The target is a coiled coil domain-containing protein from Betaproteobacteria.

Target sequence: MSKHDDYTQAMKRQLDDLNEKMNALDAKAAEAKAEARDAYKAEVAKMRHQYKLAQTQFDKLKAAGEESWDKTVAEMDKIRDAFVHSFSYFKSQI

Starting nanobody, numbered sequentially along the chain: QVQLVESGGGSAQPGGSLRLSCAVSGSISDILSVGWFRQAPGKQRELVARIYTLSDSTNYADSVKGRFTISRDNGWNTVYLQSNSLKPEDSAVYYCNVQYWDSEDVDLYDYWGQGTQVTVSS

Structure prediction before any mutation:
Amino acid sequence: MSKHDDYTQAMKRQLDDLNEKMNALDAKAAEAKAEARDAYKAEVAKMRHQYKLAQTQFDKLKAAGEESWDKTVAEMDKIRDAFVHSFSYFKSQI
Amino acid sequence: QVQLVESGGGSAQPGGSLRLSCAVSGSISDILSVGWFRQAPGKQRELVARIYTLSDSTNYADSVKGRFTISRDNGWNTVYLQSNSLKPEDSAVYYCNVQYWDSEDVDLYDYWGQGTQVTVSS
């Protein structure tokens, strides 16, 4: 029980931190010159899509029973990794 | 700072085994995962196996499933790759990798060892 709660709390914190930073970068991208603005919108849209996938998997994690926990966590780790890599890429572009 | 030292590489015959070790220094609370990658001459570096510190979940490349096992000691001081049923295709430099989460920057950093050679005779 506490291992599941510890993982869930840590993952929630990571996703909340990423969402907060994503919103700040989105605001900075809106101030970009017109020629770069469309490219930044596309990258923000990709990050928001990956964040939505992560939220969906996180909801499954919260609802997971003991038998499905290991599979659900393994998928959560992969989805979080994909989101973080996309975030790091966009951050490096601006 | 994270420092990684690989060991256990060497030569093997087809069907043989090698056990690779990665000594990891650093705070476990900041490490998301420890993994093994490999790179053969002229090929791209590829994931072999990864273990996540918070969950103990593992991920394997299809090419090594059932033959390779990633594990760790209780303190996460050492992460192992038990490589069984070795094939000539497994010949490569094997690298230990740590994914480090920086909560202040909200970013993921990769740390790499210097690599250890595995050679399986053909």

The structures and effects described here are computed predictions, and none has been verified by experiment.

The mutation p.Tyr52Leu, in the nanobody's CDR2, is predicted to bind worse than the starting design, which serves as the first reference. Tyr52 lies against the target's Asp77 and Asp81 and forms a hydrogen bond with Asp81. Leucine has neither the flat ring nor the hydroxyl, and the mutant cannot be placed on the target with confidence. A purely aliphatic side chain is probably a poor partner for this acidic stretch of helix. Tyr52 is retained.

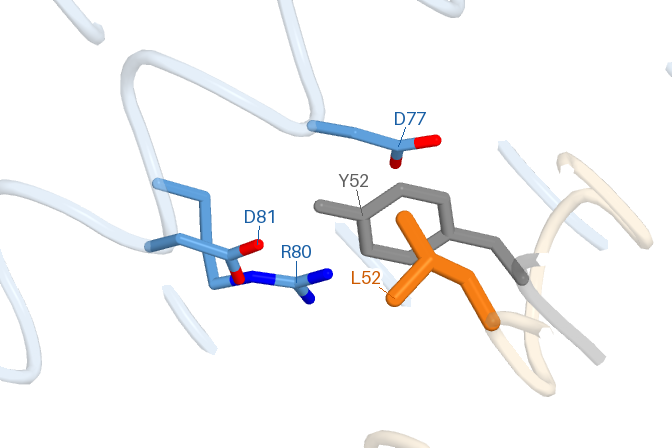
The p.Tyr52Leu site beside target Asp77, Arg80 and Asp81, with the old side chain in gray, the new one in orange and target residues in blue. Each close-up shows one of several predicted models, with close polar atoms joined by dashes; only those that persist from model to model count as bonds in the text.

The double mutant p.Asn59Asp + p.Asp110Glu scores above the reference. In CDR2, Asn59 only grazes the target's Lys78, whereas Asp59, nearly the same shape but negatively charged, packs against that lysine and forms a salt bridge. In CDR3, Asp110 has no lasting contact, and the longer Glu110 just reaches target His85. The nanobody's Leu54 also picks up a contact with target Ala10. The salt bridge is the most plausible source of the gain, although neither mutation is tested alone. Both are carried forward in the new reference.

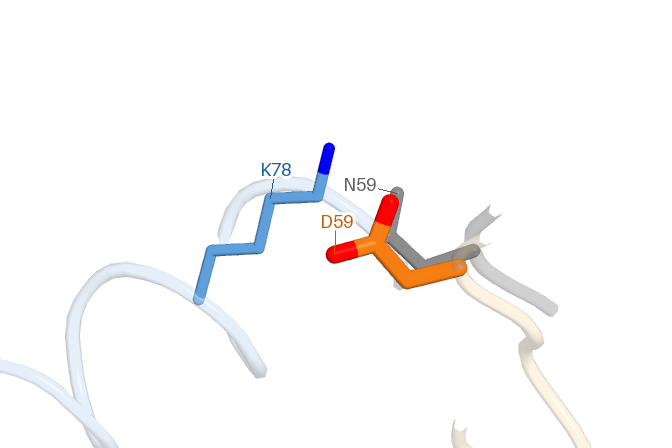
The p.Asn59Asp site with target Lys78.

Adding p.Gln99Glu in CDR3 gives a mutant that is predicted to bind better still. Gln99 makes hydrogen bonds to target Asp81 and His85. Glu99 keeps the bond to His85, loses the one to Asp81 and brings a negative charge close to that aspartate, which would ordinarily be a penalty. A carboxylate may be the better partner for the histidine, but the contacts alone do not account for the improvement. Glu99 joins the reference.

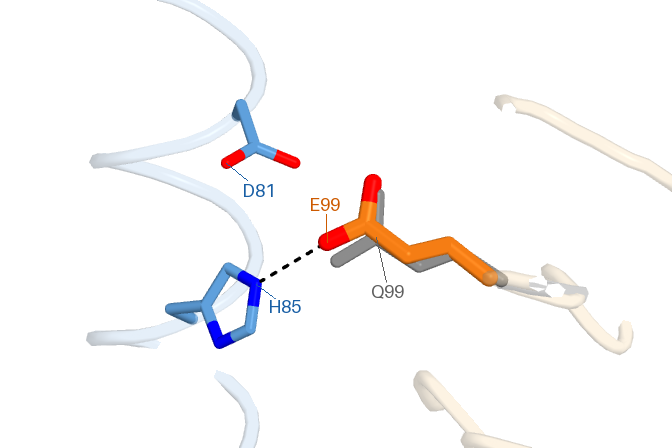
The p.Gln99Glu site with target Asp81 and His85.

The CDR1 mutant p.Ile28Thr scores above the reference. Neither isoleucine nor the smaller, more polar threonine makes steady contact with the target here. The differences appear in CDR3, where Trp101 gains a contact with target Gln14, and Val106 packs against target Asp17 and Leu18 while leaving Phe87. Any benefit is therefore likely to be indirect, perhaps through a small change in how the loops sit. Thr28 is kept.

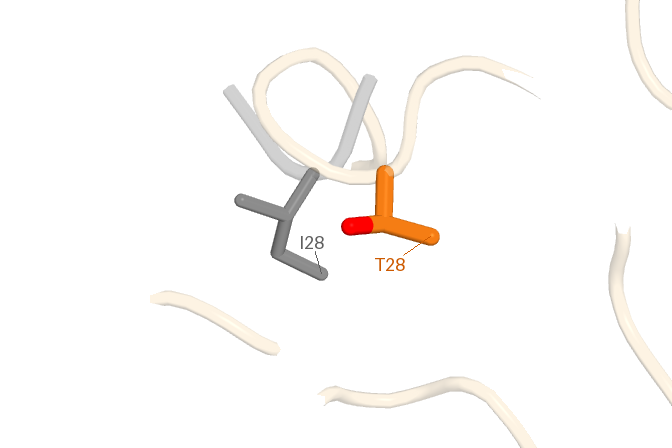
The p.Ile28Thr site, with no target residue near enough to be drawn.

Also in CDR1, p.Leu32Phe is predicted to bind far worse. Leu32 rests against the target's Arg80, and the larger phenylalanine extends this contact to Asp81 and Val84. Elsewhere, nanobody Tyr52 gains a hydrogen bond to target Asp81, and Val106 regains target Phe87. These additions do not explain the drop. The ring may crowd the site or shield charged groups from water, and the example shows that a more extensive interface need not score higher. The reference keeps Leu32.

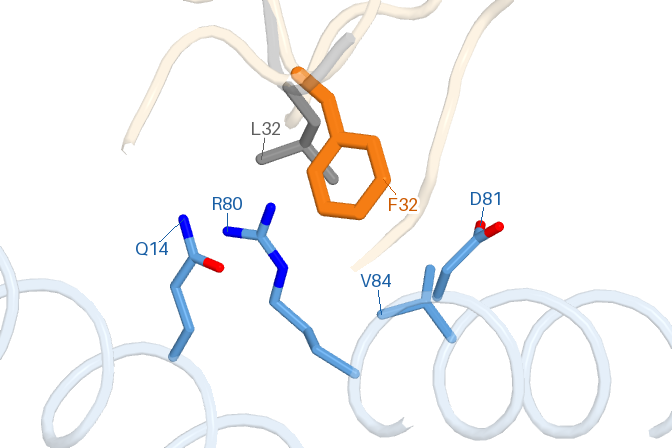
The p.Leu32Phe site with target Gln14, Arg80, Asp81 and Val84.

The CDR3 pair p.Asp107Met + p.Leu108Trp scores far below the reference. Asp107 forms a hydrogen bond with target Ser88 and a salt bridge with Lys91, against which it also packs. Uncharged Met107 gives all this up and merely brushes Ser88. Trp108 preserves the leucine's packing on target Val84 and His85 and adds a backbone hydrogen bond with Ser88, while nanobody Ser57 loses contact with target Ala74. The missing charge pair is a likely cost, but the bulk of tryptophan may also contribute. Neither mutation is kept.

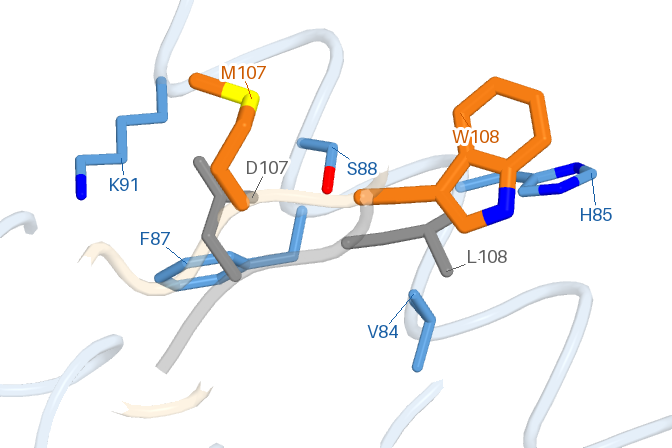
The p.Asp107Met + p.Leu108Trp sites with target Val84, His85, Phe87, Ser88 and Lys91.

In CDR2, p.Thr53Val + p.Leu54Gln is predicted to bind better than the reference. Position 53 has no steady contact as either threonine or valine. Leu54 packs against target Tyr7 and Ala10, while Gln54 holds only Tyr7, and nanobody Leu32 loses its packing on target Arg80. The contacts thus offer no clear reason for the gain. Glutamine might suit a partly exposed site near target Asp6, or valine might help shape the loop. The two mutations enter the reference together.

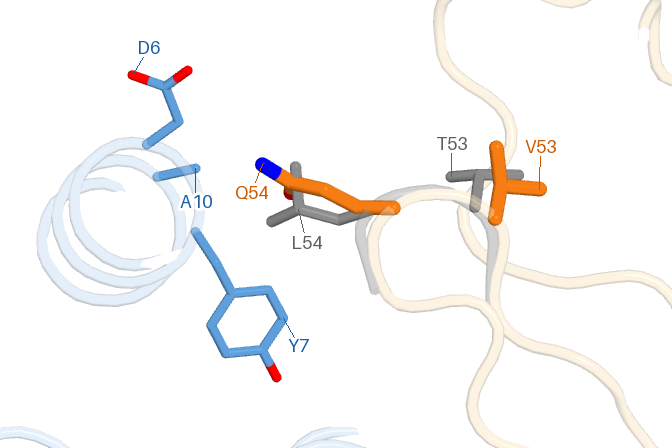
The p.Thr53Val + p.Leu54Gln sites with target Asp6, Tyr7 and Ala10.

The CDR3 mutant p.Val106Ala + p.Glu110Leu scores below this new reference. Val106 sits among the target's Asp17, Leu18, Lys21 and Phe87. Alanine retains Asp17 and Lys21 but no longer reaches the hydrophobic Leu18 and Phe87. Leu110 packs against target His85, which Glu110 only skims. The thinner packing at position 106 may outweigh that new contact, though this pair alone cannot separate the effects. Both mutations are set aside.

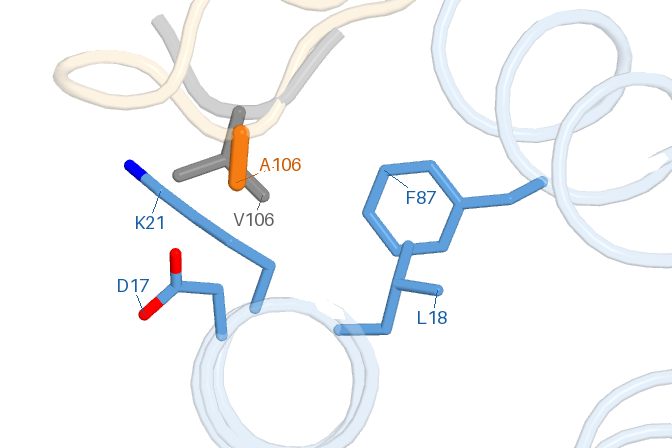
The p.Val106Ala site with target Asp17, Leu18, Lys21 and Phe87.

With p.Ser57Val + p.Leu108Ile, the nanobody is predicted to bind far worse. In the reference, Ser57 of CDR2 lies against target Ala74 and forms a hydrogen bond with Asp77, while Leu108 covers target Val84 and His85. The mutant has no reliable binding geometry, so its contacts cannot be read. Valine lacks the serine hydroxyl, and isoleucine branches closer to the backbone than leucine does. Either change could spoil the fit, and the reference stands.

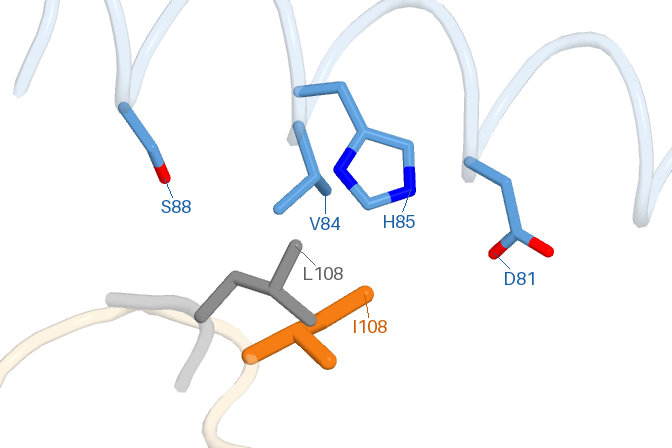
The p.Leu108Ile site with target Asp81, Val84, His85 and Ser88.

The combination p.Ser57Met + p.Asp107Leu scores far below the reference, again without a trustworthy placement on the target. Methionine cannot replace the hydrogen bond from Ser57 to target Asp77, and leucine cannot reproduce the bonds from Asp107 to target Ser88 and Lys91. Hydrophobic groups facing these polar residues would probably displace water without supplying new partners. The share of each mutation is unknown, and neither is carried forward.

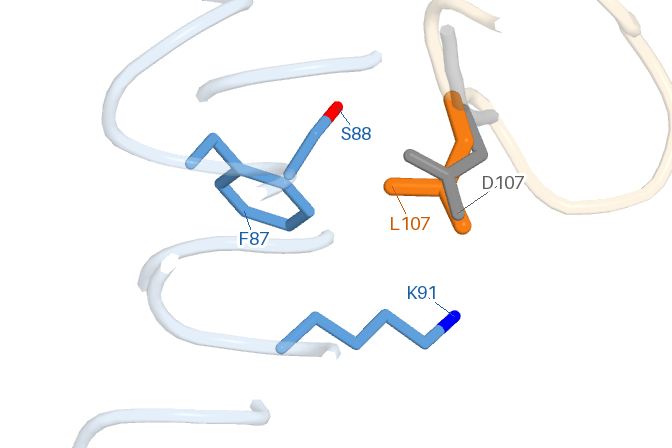
The p.Asp107Leu site with target Phe87, Ser88 and Lys91.

The single CDR3 mutation p.Trp101Ser is predicted to bind far worse. Trp101 spans the target's Gln14, Leu18 and Val84, linking helical segments that lie far apart in sequence. With serine in its place, the nanobody shifts on the target, and position 101 makes only a glancing contact with target Glu75. Nanobody Ser55 leaves target Tyr7, and the hydrogen bonds from Ser57 to target Asp77 and from Glu99 to target His85 disappear. Such widespread losses suggest that the large indole ring anchors the whole arrangement. Trp101 stays.

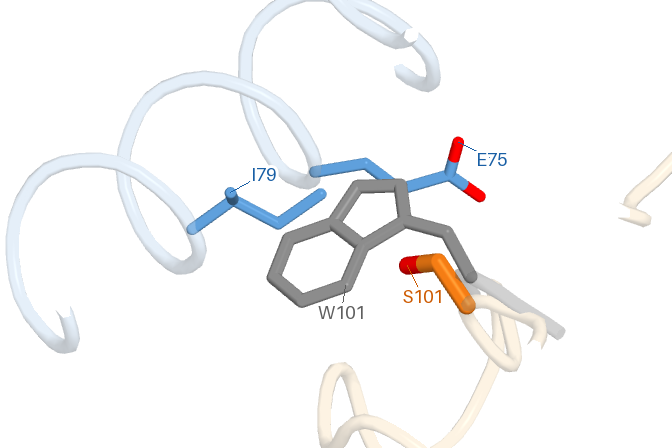
The p.Trp101Ser site with target Glu75 and Ile79, with the reference nanobody superposed on the mutant's pose.

The mutant p.Leu32Glu + p.Tyr52Asn scores far below the reference. By now Leu32 only lightly touches target Gln14 and Arg80, while Tyr52 still packs against target Asp77 and Asp81. Glutamate could in principle pair with Arg80, but it would also lie near the acidic Asp81, and asparagine offers much less surface than tyrosine. No dependable model of the complex emerges to distinguish these effects. The reference is unchanged.

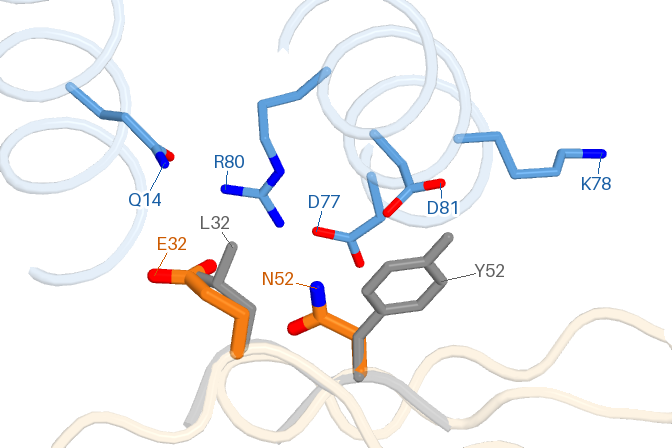
The p.Leu32Glu + p.Tyr52Asn sites superposed on the reference pose, with target Gln14, Asp77, Lys78, Arg80 and Asp81.

The pair p.Gln54Leu + p.Asp107Glu is predicted to bind worse. The restored Leu54 packs against target Tyr7, as glutamine does. Glu107 maintains the packing and salt bridge with target Lys91 but loses the hydrogen bond to Ser88, suggesting that the shorter aspartate is better sized to serve both partners. The return to leucine may also carry a cost, so the decline cannot be assigned to one site. Gln54 and Asp107 remain.

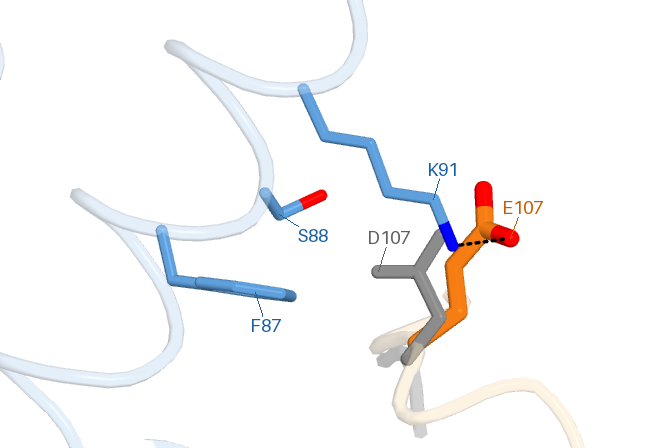
The p.Asp107Glu site with target Phe87, Ser88 and Lys91.

On its own, p.Tyr52Asn scores far below the reference and leaves the position of the nanobody uncertain. This mutation is therefore enough to produce a large drop without p.Leu32Glu. Since both hydrophobic leucine and polar asparagine fare poorly at position 52, the broad aromatic ring lying across target Asp77 and Asp81 is probably what matters. The reference's tyrosine packs there even without a steady hydrogen bond, and it is retained.

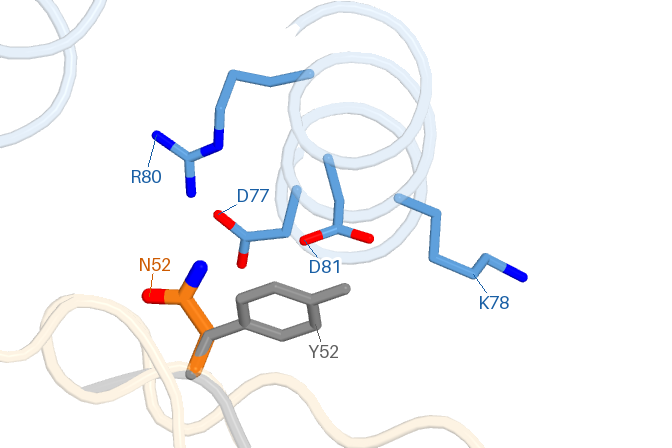
The p.Tyr52Asn site superposed on the reference pose, with target Asp77, Lys78, Arg80 and Asp81.

Tested alone, p.Val106Ala is predicted to bind worse. Of the valine's target partners, alanine this time keeps Lys21 and Phe87 and loses Asp17 and Leu18. Both mutants containing Ala106 lose Leu18, which suggests that alanine is too small to fill the space between the target's hydrophobic side chains. The reference keeps Val106.

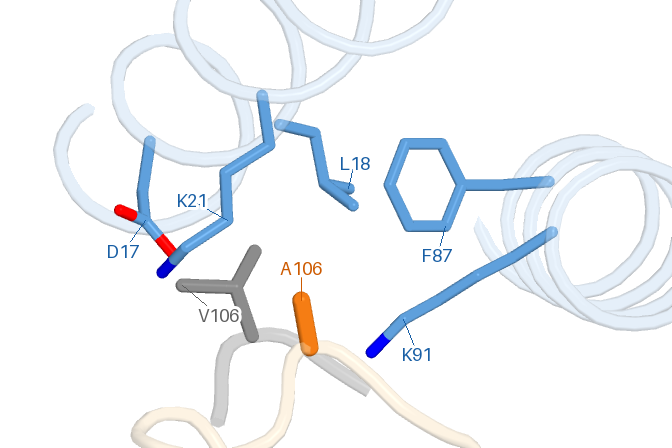
The p.Val106Ala site with target Asp17, Leu18, Lys21, Phe87 and Lys91.

The mutant p.Leu108Tyr scores below the reference. Tyrosine keeps the leucine's packing on target Val84 and His85, extends it to Ser88 and adds a hydrogen bond to His85. Nanobody Tyr52 also gains a hydrogen bond to target Asp81. However, nanobody Trp101 loses target Val84, Val106 loses target Leu18, and the backbone hydrogen bond of Asp105 moves from target Lys91 to Lys21. The larger ring appears to win local contacts at the expense of the neighboring CDR3 packing. Leu108 is retained.

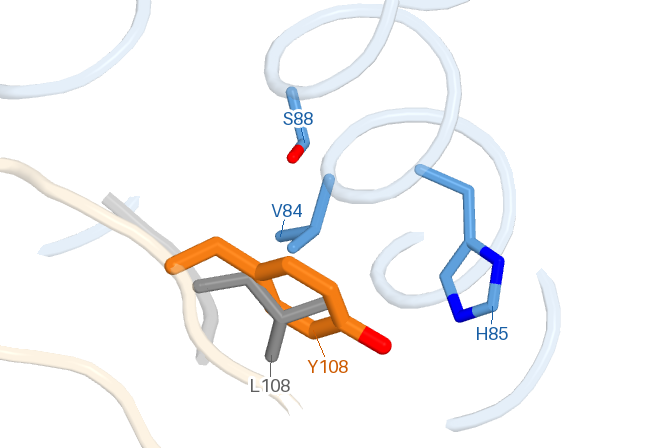
The p.Leu108Tyr site with target Val84, His85 and Ser88.

In CDR2, p.Ser55Ala is predicted to bind far worse. Ser55 lies against the target's Tyr7 and forms a hydrogen bond with Asp77. Alanine differs only in lacking the hydroxyl, yet the mutant cannot be positioned with confidence. This points to the bond with Asp77 as an important part of how CDR2 is held on the target. Ser55 is kept.

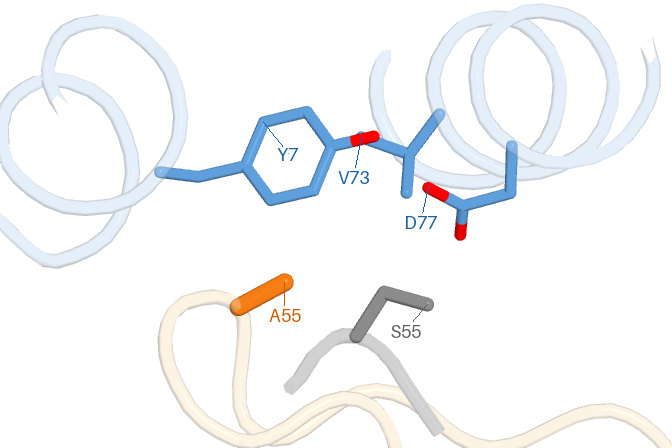
The p.Ser55Ala site with target Tyr7, Val73 and Asp77.

The best design overall carries p.Ile28Thr + p.Thr53Val + p.Leu54Gln + p.Asn59Asp + p.Gln99Glu + p.Asp110Glu. It is predicted to bind far better than the starting nanobody, and its interface is modelled with confidence.

Final sequence: QVQLVESGGGSAQPGGSLRLSCAVSGSTSDILSVGWFRQAPGKQRELVARIYVQSDSTDYADSVKGRFTISRDNGWNTVYLQSNSLKPEDSAVYYCNVEYWDSEDVDLYEYWGQGTQVTVSS

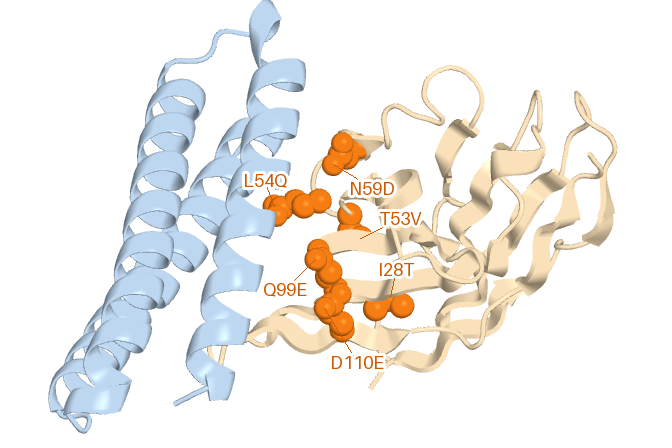
The whole final complex, with the target in pale blue, the nanobody in pale orange and the side chains that differ from the start as orange spheres.

Against this target, the predictions favor a closely fitted hydrophobic center supplied by CDR3. They call for a large aromatic residue at nanobody position 101, spanning target Gln14, Leu18 and Val84. Valine at 106 reaches target Leu18 and Phe87, and leucine at 108 covers target Val84 and His85 without displacing its neighbors. In CDR2, they favor tyrosine at 52 across target Asp77 and Asp81, and a serine hydroxyl at 55 directed at Asp77. Ser57 bonds to the same aspartate and appears worth keeping, although it is only ever changed alongside another residue.

Around this center, the favored designs place acidic side chains opposite the target's lysines and histidine: Asp59 with Lys78, Asp107 with Lys91 and Ser88, and Glu99 with His85. Of these, only Glu99 is tested in isolation. Nanobody Thr28 and the Val53 and Gln54 pair are also favored, for reasons the contacts leave open. The predictions argue against shrinking nanobody residues 52, 101 or 106, replacing the polar partners of target Asp77 and Lys91 with hydrophobic groups, and introducing aromatic bulk at nanobody positions 32 or 108, even where it adds contacts.